A Minibinder for a Bacterial DNA Polymerase Beta Domain

The surface this binder covers combines a hydrophobic helical patch, a neighbouring strand, and a rim of loops and charged side chains. It belongs to the DNA polymerase beta domain region of a bacterial protein, and the binder, a 69-residue helical miniprotein, meets it mainly with its first and third helices.

Target: MAERKSTNKLSATKAKQDSLETMLQSLKESLPELQARYGVKSLGIFSSYVHGQQKKGSDLDLLVEFNEQAPVTLVGFVRLERELGKVVGRKVDLVERDTLKPVIGKRILEELIPV

Starting binder: NDDKYRVIKKISKLIDLYENSGNLSSEVISYISKLKKFRQKLMKSDDEDKILKKLDPVYRKVIKALKKQ

Here is the predicted structure of the unmutated complex.
């Protein structure tokens, strides 16, 4: 009984880490097309998923930077967010790098997992 | 309209993030006020596409002004 509970706990922890690796791989596979369509310069994962502290059903936090000439509108931005959610199979919270305060931005960049 | 709702949510997060800051220039305060006005118009939905088109340059001015601070 105790070993089954311990095994289930270990399996749940491994499934969380495998889920991050799966989402990262899906993002890497999609990135070239998204770069071409939206002018994405860089994309990265941050927040609770970086530290392994994600709760069940947590949004995936993604940081995006666009090329200077990218014609991204607000509608385009929220559509990209929706497409990224479809790629990873969960709700995405897409944050544009240039909207971050300098101190918070430095912290996020230090923990960022690049796609 | 899902796009409308998602845009409102995004600009609301930006407004909340910066409205409570103590170090905003009068330029940023002015642009955030314009964002709030456009958000209110967008919630009413009468000229949704026109409001979204006018909102984009204001949003980009907010970002540009924030980068200078």
């Amino acid at each position: 009984m105790a070993e089954r509970k311990s095994t289930n706990k270990l399996s749940a922890t491994k499934a969380k880490q495998d889920s991050l690796e799966t989402m990262l791989q899906s993002l890497k596979e999609s990135l070239p097309e998204l770069q071409a369509r939206y002018g994405v310069k860089s994309l990265g994962i941050f927040s609770s998923y970086v530290h392994g502290q994600q709760k069940k059903g947590s949004d995936l936090d993604l940081l995006v930077e666009f090329n200077e000439q990218a014609p991204v509108t607000l509608v385009g931005f929220v559509r990209l967010e929706r497409e990224l959610g479809k790629v990873v199979g969960r709700k995405v919270d897409l944050v544009e790098r240039d909207t971050l305060k300098p101190v918070i931005g430095k912290r996020i960049l230090e923990e960022l997992i690049p796609v | 309209n899902d796009d409308k709702y998602r845009v409102i949510k995004k600009i609301s997060k930006l407004i909340d993030l910066y409205e409570n800051s103590g170090n905003l220039s009068s330029e940023v305060i002015s642009y955030i006020s314009k964002l709030k006005k456009f958000r209110q118009k967008l919630m009413k939905s009468d000229d949704e596409d026109k409001i979204l088109k006018k909102l984009d340059p204001v949003y980009r001015k907010v970002i540009k002004a924030l980068k200078k601070q």

Every structure and every effect on binding here is computed, not measured. Each mutant is built from and compared with the reference, the best design up to that point. Substitutions are always in the binder.

What is V7->A, in the first helix, likely to do to binding? Likely diminish it. Valine rests against the target's hydrophobic L74, V75 and V78, whereas alanine reaches only L74. The shorter side chain probably leaves this patch underfilled.

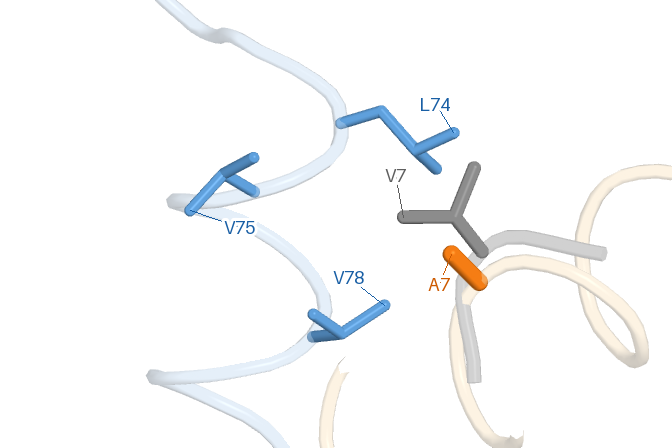
V7->A beside target L74, V75 and V78, with the old side chain in gray, the new one in orange and target residues in blue. In every panel, a dashed line is a polar contact in that particular model; the discussion ignores those that don't recur across predictions.

Suppose we can only afford mutants that improve binding: does V7->I with L52->I and L55->V qualify? It doesn't; predicted binding goes down. I7 keeps target L74 and V78 but loses V75, which I52 in the third helix now only grazes. V55 still meets target L74. Poorer coverage of V75 may matter, though no substitution is tested alone.

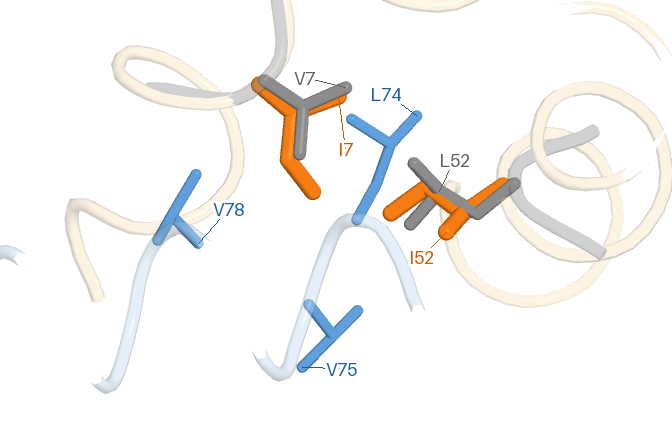
V7->I and L52->I with target L74, V75 and V78.

Here is a claim: the mutant with L14->F and I63->L binds better than the reference. Agree or disagree? Disagree; it is predicted to be about equal. Both positions still touch target T99, although L63 gives up target D98 and binder S21 loses its hydrogen bond to target K101. This pair of hydrophobic replacements seems tolerated, and we keep the reference.

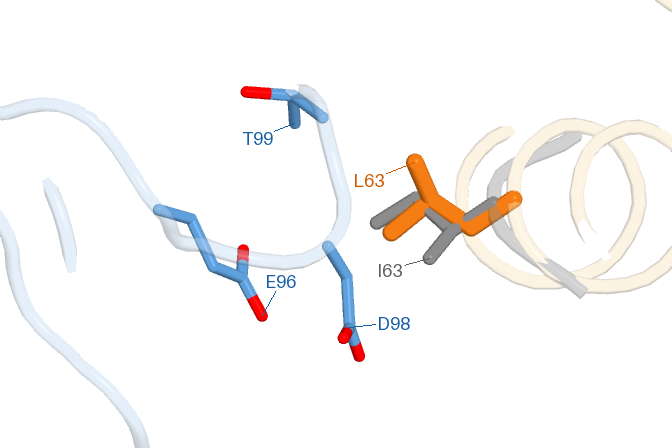
I63->L with target E96, D98 and T99.

Up, down or flat: binding after K67->L? Sharply down, the prediction says. Lysine, late in the third helix, lies along target D98 and forms a salt bridge with it. Leucine cannot pair with that charge, a plausible reason why the mutant finds no reliable placement on the target.

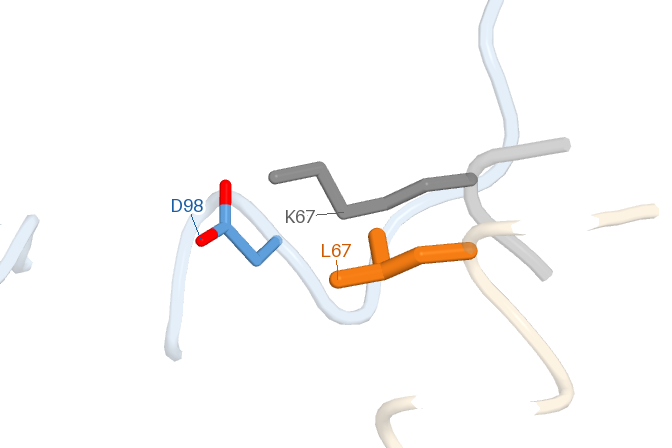
K67->L with target D98.

Is L17->M deleterious to binding? No, it is predicted to be advantageous, and this mutant becomes the reference. Position 17, in the first helix, keeps its backbone hydrogen bond to target K101 but loses its side-chain contact there in this model. Meanwhile binder Y18 settles against target T99, and binder Y59 hydrogen-bonds to target E96. Flexible methionine may let its neighbours fit better.

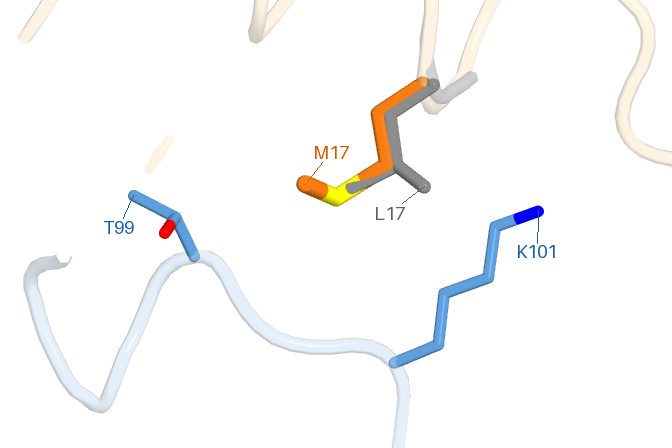
L17->M with target T99 and K101.

How does D2->Y alter the way the binder recognises the target? Predicted recognition worsens. Aspartate at the start of the first helix pairs with target R82, while tyrosine finds no lasting partner. Binder D3 also loses target V75 and R79. Although binder R6 gains a salt bridge to target E81, the helix tip appears less well anchored.

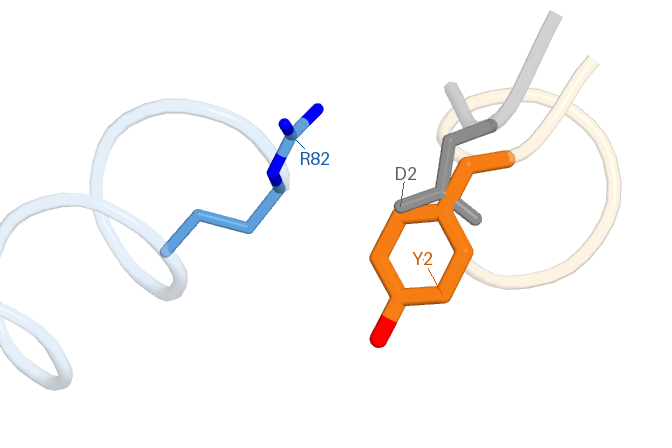
D2->Y with target R82.

What are D2->Y, K10->F and K67->R together likely to do to binding? Likely diminish it greatly, and the binder shifts on the target. Y2 only brushes target R82, while R67 preserves the bridge to target D98. F10 touches target L74 and F77 but forfeits lysine's salt bridges to E81 and D93 and its hydrogen bond to the L94 backbone. That lost network is a reasonable suspect, though not an isolated one.

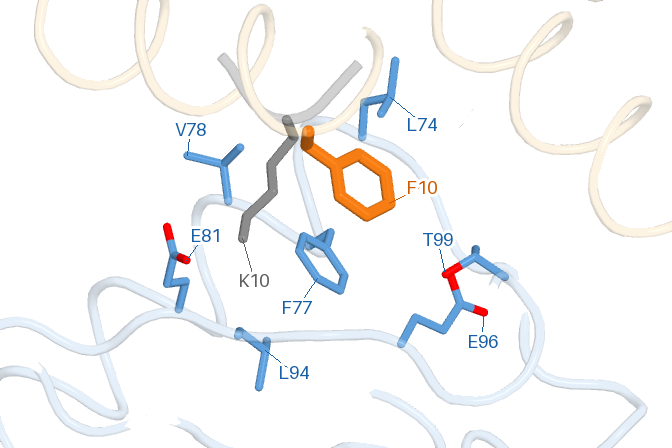
K10->F with target L74, F77, V78, E81, L94, E96 and T99.

If only improvements earn a place, does V7->M with K13->R and S21->D qualify? It does; predicted binding goes up, and all three substitutions enter the reference. M7 spans target L74, V75 and V78, and R13 keeps the salt bridge to target D93. In the loop after the first helix, D21 turns a hydrogen bond with target K101 into a salt bridge. Binder D3 also takes over target R82 from D2. The new charge pair is an attractive explanation, but the credit belongs to the group.

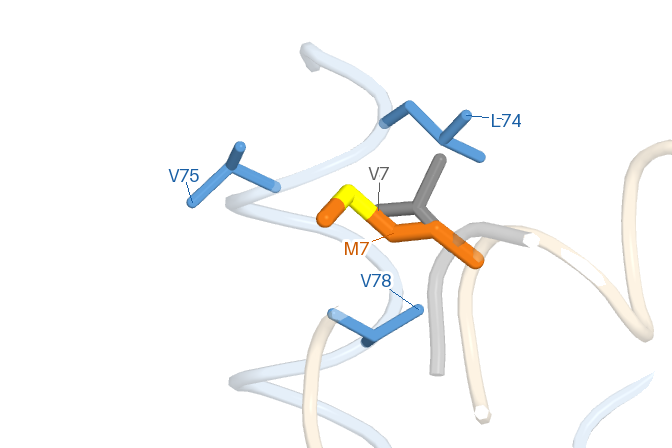
V7->M with target L74, V75 and V78.

The L14->R mutant binds better than the reference: agree or disagree? Disagree; it is predicted to bind far worse, with no dependable arrangement of the complex. Leucine in the first helix sits against target T99. Since phenylalanine is tolerated here in an earlier pair, the trouble is probably a charge in a spot suited to hydrophobic side chains.

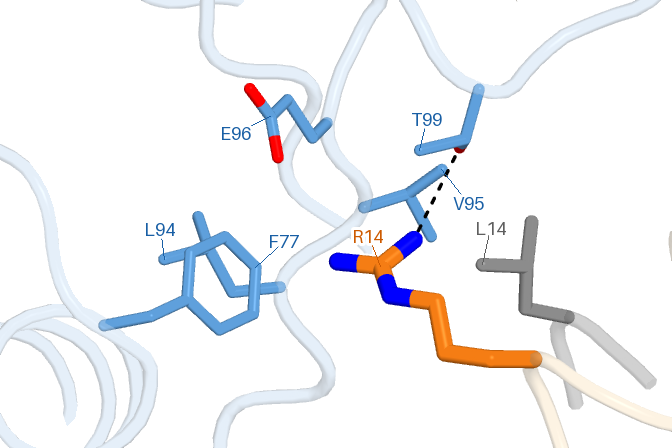
L14->R with target F77, L94, V95, E96 and T99.

Is binding up, down or flat after M7->Q, M17->A and Y18->V? Far down, as modelled. Polar Q7 loses target V75. M17, which in the reference lies against target L100 and K101, becomes an alanine that scarcely reaches T99. Valine cannot make Y18's hydrogen bonds to the backbone of target T99, L100 and K101, and binder D21 loses its bridge too. The hold on this loop largely disappears, which likely contributes.

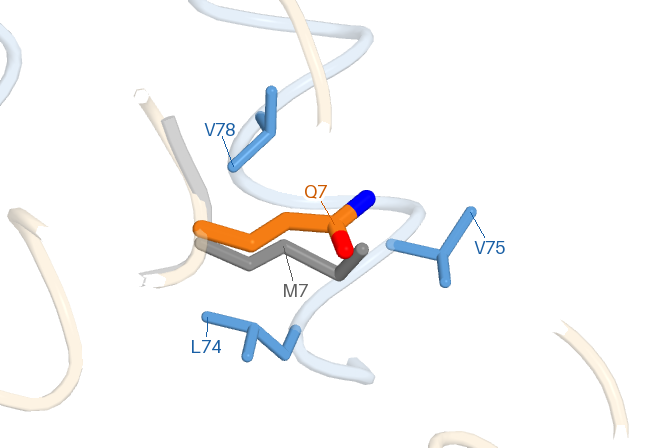
M7->Q with target L74, V75 and V78.

Does K67->Y harm binding? Yes, it is predicted to be deleterious. Tyrosine still leans on target D98 but cannot form the salt bridge. Together with the leucine result, this suggests that contact alone does not replace the positive charge.

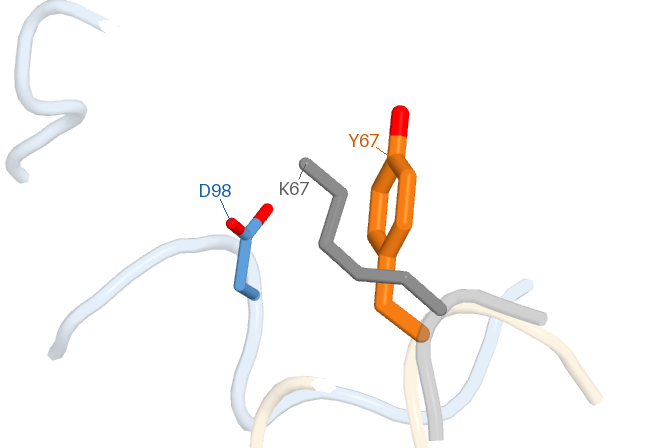
K67->Y with target D98.

How do L52->F and I63->V change recognition of the target? It worsens in the prediction. F52 makes fuller contact with target V75 than leucine does, but the smaller V63 keeps only target T99 and lets go of D98. Binder R60 also loses its salt bridge to target E96. L63 loses D98 too, without evident cost, so that contact alone is an unconvincing explanation.

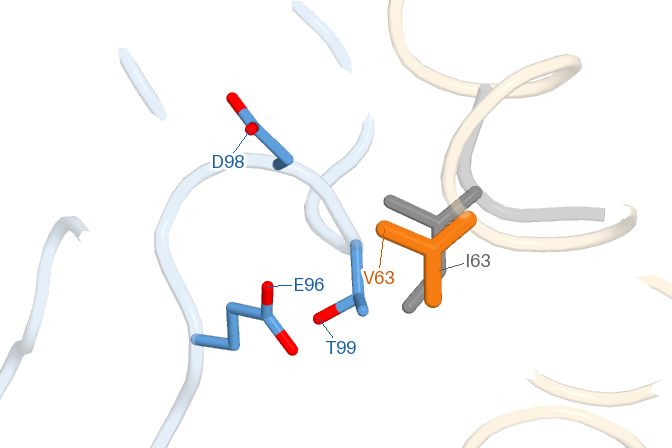
I63->V with target E96, D98 and T99.

What should we expect from R13->N with D56->Y? Likely much weaker binding, and no trustworthy docked structure emerges. Asparagine removes the charge paired with target D93. Tyrosine puts a bulky ring in the third helix, where aspartate fits against target T73 and hydrogen-bonds to the L74 backbone. Either could be responsible.

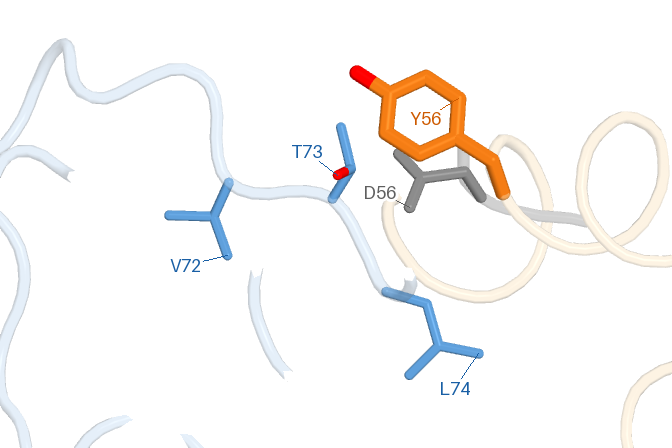
D56->Y with target V72, T73 and L74.

On a budget reserved for gains, does Y59->F qualify? It doesn't; predicted binding is essentially flat, so tyrosine stays. Either ring lies against target L74 from the third helix, suggesting that the hydroxyl adds little.

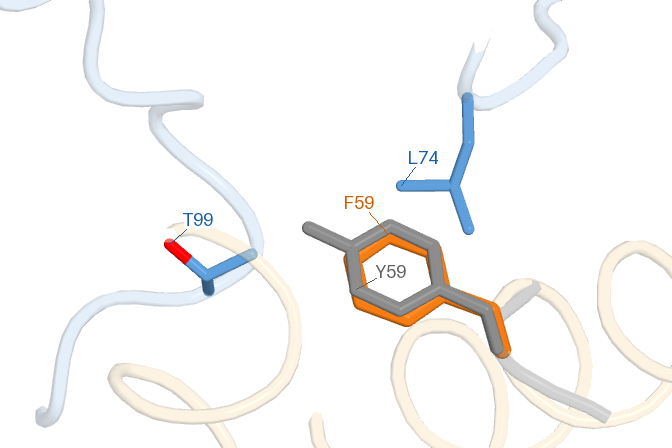
Y59->F with target L74 and T99.

Would you agree that M17->E, K44->P and D56->N together make a better binder? The prediction disagrees; this mutant binds worse. E17 retains target K101 but loses L100, while N56 keeps aspartate's contacts. Position 44 has no lasting target contact either way, but proline could disturb the second helix. These effects cannot be separated.

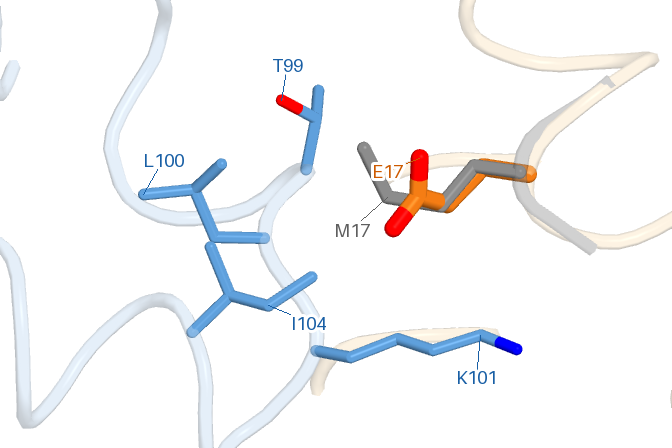
M17->E with target T99, L100, K101 and I104.

Up, down or flat after K9->Y with D56->N? Up, by prediction, and we carry both forward. In the first helix, K9 has no regular partner and Y9 only skims target D93. N56 keeps target T73 and the hydrogen bond to the L74 backbone. Binder R13 gains a hydrogen bond to the target's L94 backbone, while binder R60 loses one to V72. These contacts do not clearly explain the gain, but N56 now looks an unlikely culprit in the previous mutant.

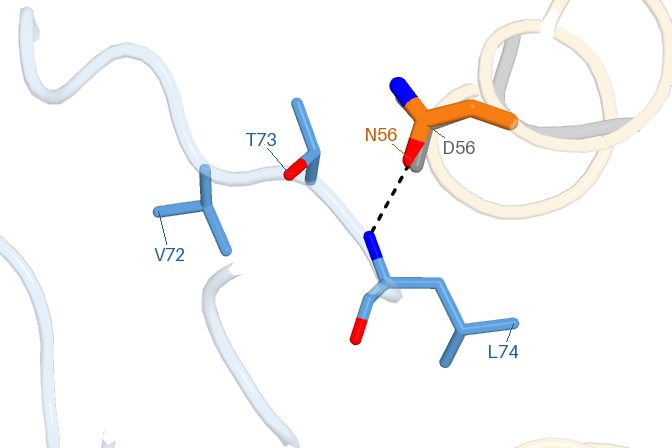
D56->N with target V72, T73 and L74.

Is the combination of M7->W, Y18->S and K67->N deleterious? Yes, severely so in the prediction, which cannot place the binder with any certainty. Tryptophan may crowd the target's L74, V75 and V78 patch, serine is probably too short to reach the loop around K101, and asparagine has no charge to offer D98. The blame cannot be apportioned.

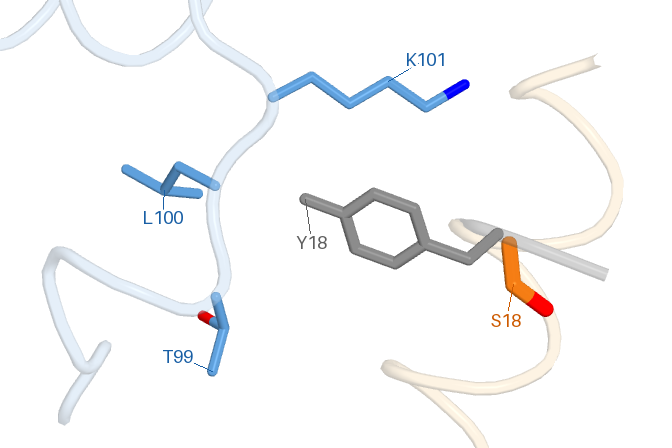
Y18->S with target T99, L100 and K101, the mutant laid onto the reference's pose.

How does G22->P affect recognition? Predicted recognition is about unchanged, and glycine stays. Neither residue in this binder loop makes lasting contact with the target, and the loop apparently accepts the stiffer backbone.

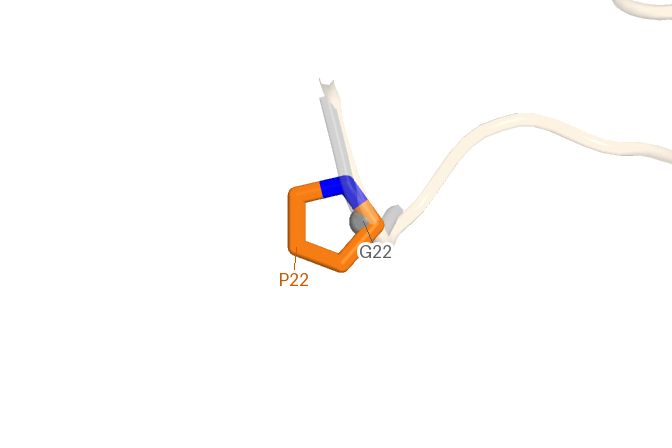
G22->P, with no target residue near enough to draw.

What are D3->S, D21->A and N56->R likely to do to binding? Likely diminish it drastically, leaving no credible binding pose. The first two remove the acids paired with target R82 and K101. The third puts a long, charged side chain where a compact one meets target T73 and the L74 backbone. Any of these may contribute.

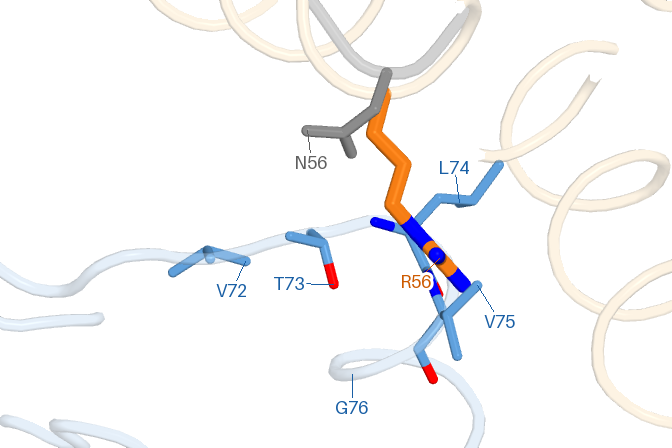
N56->R with target V72, T73, L74, V75 and G76, the mutant laid onto the reference's pose.

The best design overall carries V7->M, K9->Y, K13->R, L17->M, S21->D and D56->N. It is predicted to bind far better than the starting binder, and its interface is modelled with confidence.

Final binder: NDDKYRMIYKISRLIDMYENDGNLSSEVISYISKLKKFRQKLMKSDDEDKILKKLNPVYRKVIKALKKQ

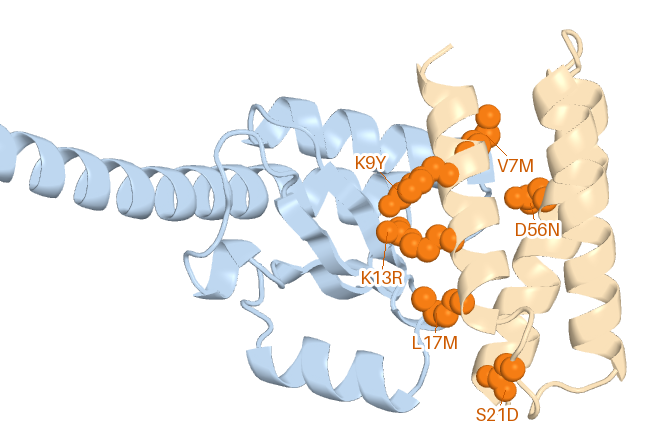
The final complex, with the target pale blue, the binder pale orange and the side chains that differ from the start as orange spheres.

So what does this target want? Over its L74, V75 and V78 patch, the predictions favor hydrophobic coverage, with binder M7 spanning the patch and I11 and an aromatic residue at 59 beside L74. Near target T99 they favor hydrophobic side chains at binder positions 14 and 63. At the target's L100 and K101 loop they favor M17, along with Y18 for backbone hydrogen bonds.

Around these, the predictions favor matched charges: binder R6, K10 and R13 toward target E81 and D93, R60 toward E96, K67 toward D98, and the acids D3 and D21 toward R82 and K101. Binder position 56 appears to suit a compact polar residue that can hydrogen-bond to the target's L74 backbone. The clearest things to avoid are alanine at binder position 7, arginine at 14, tyrosine at 2 and an uncharged replacement for K67. Losing K10, shrinking Y18 or enlarging residue 56 also looks unfavorable, though that evidence comes only from combined substitutions.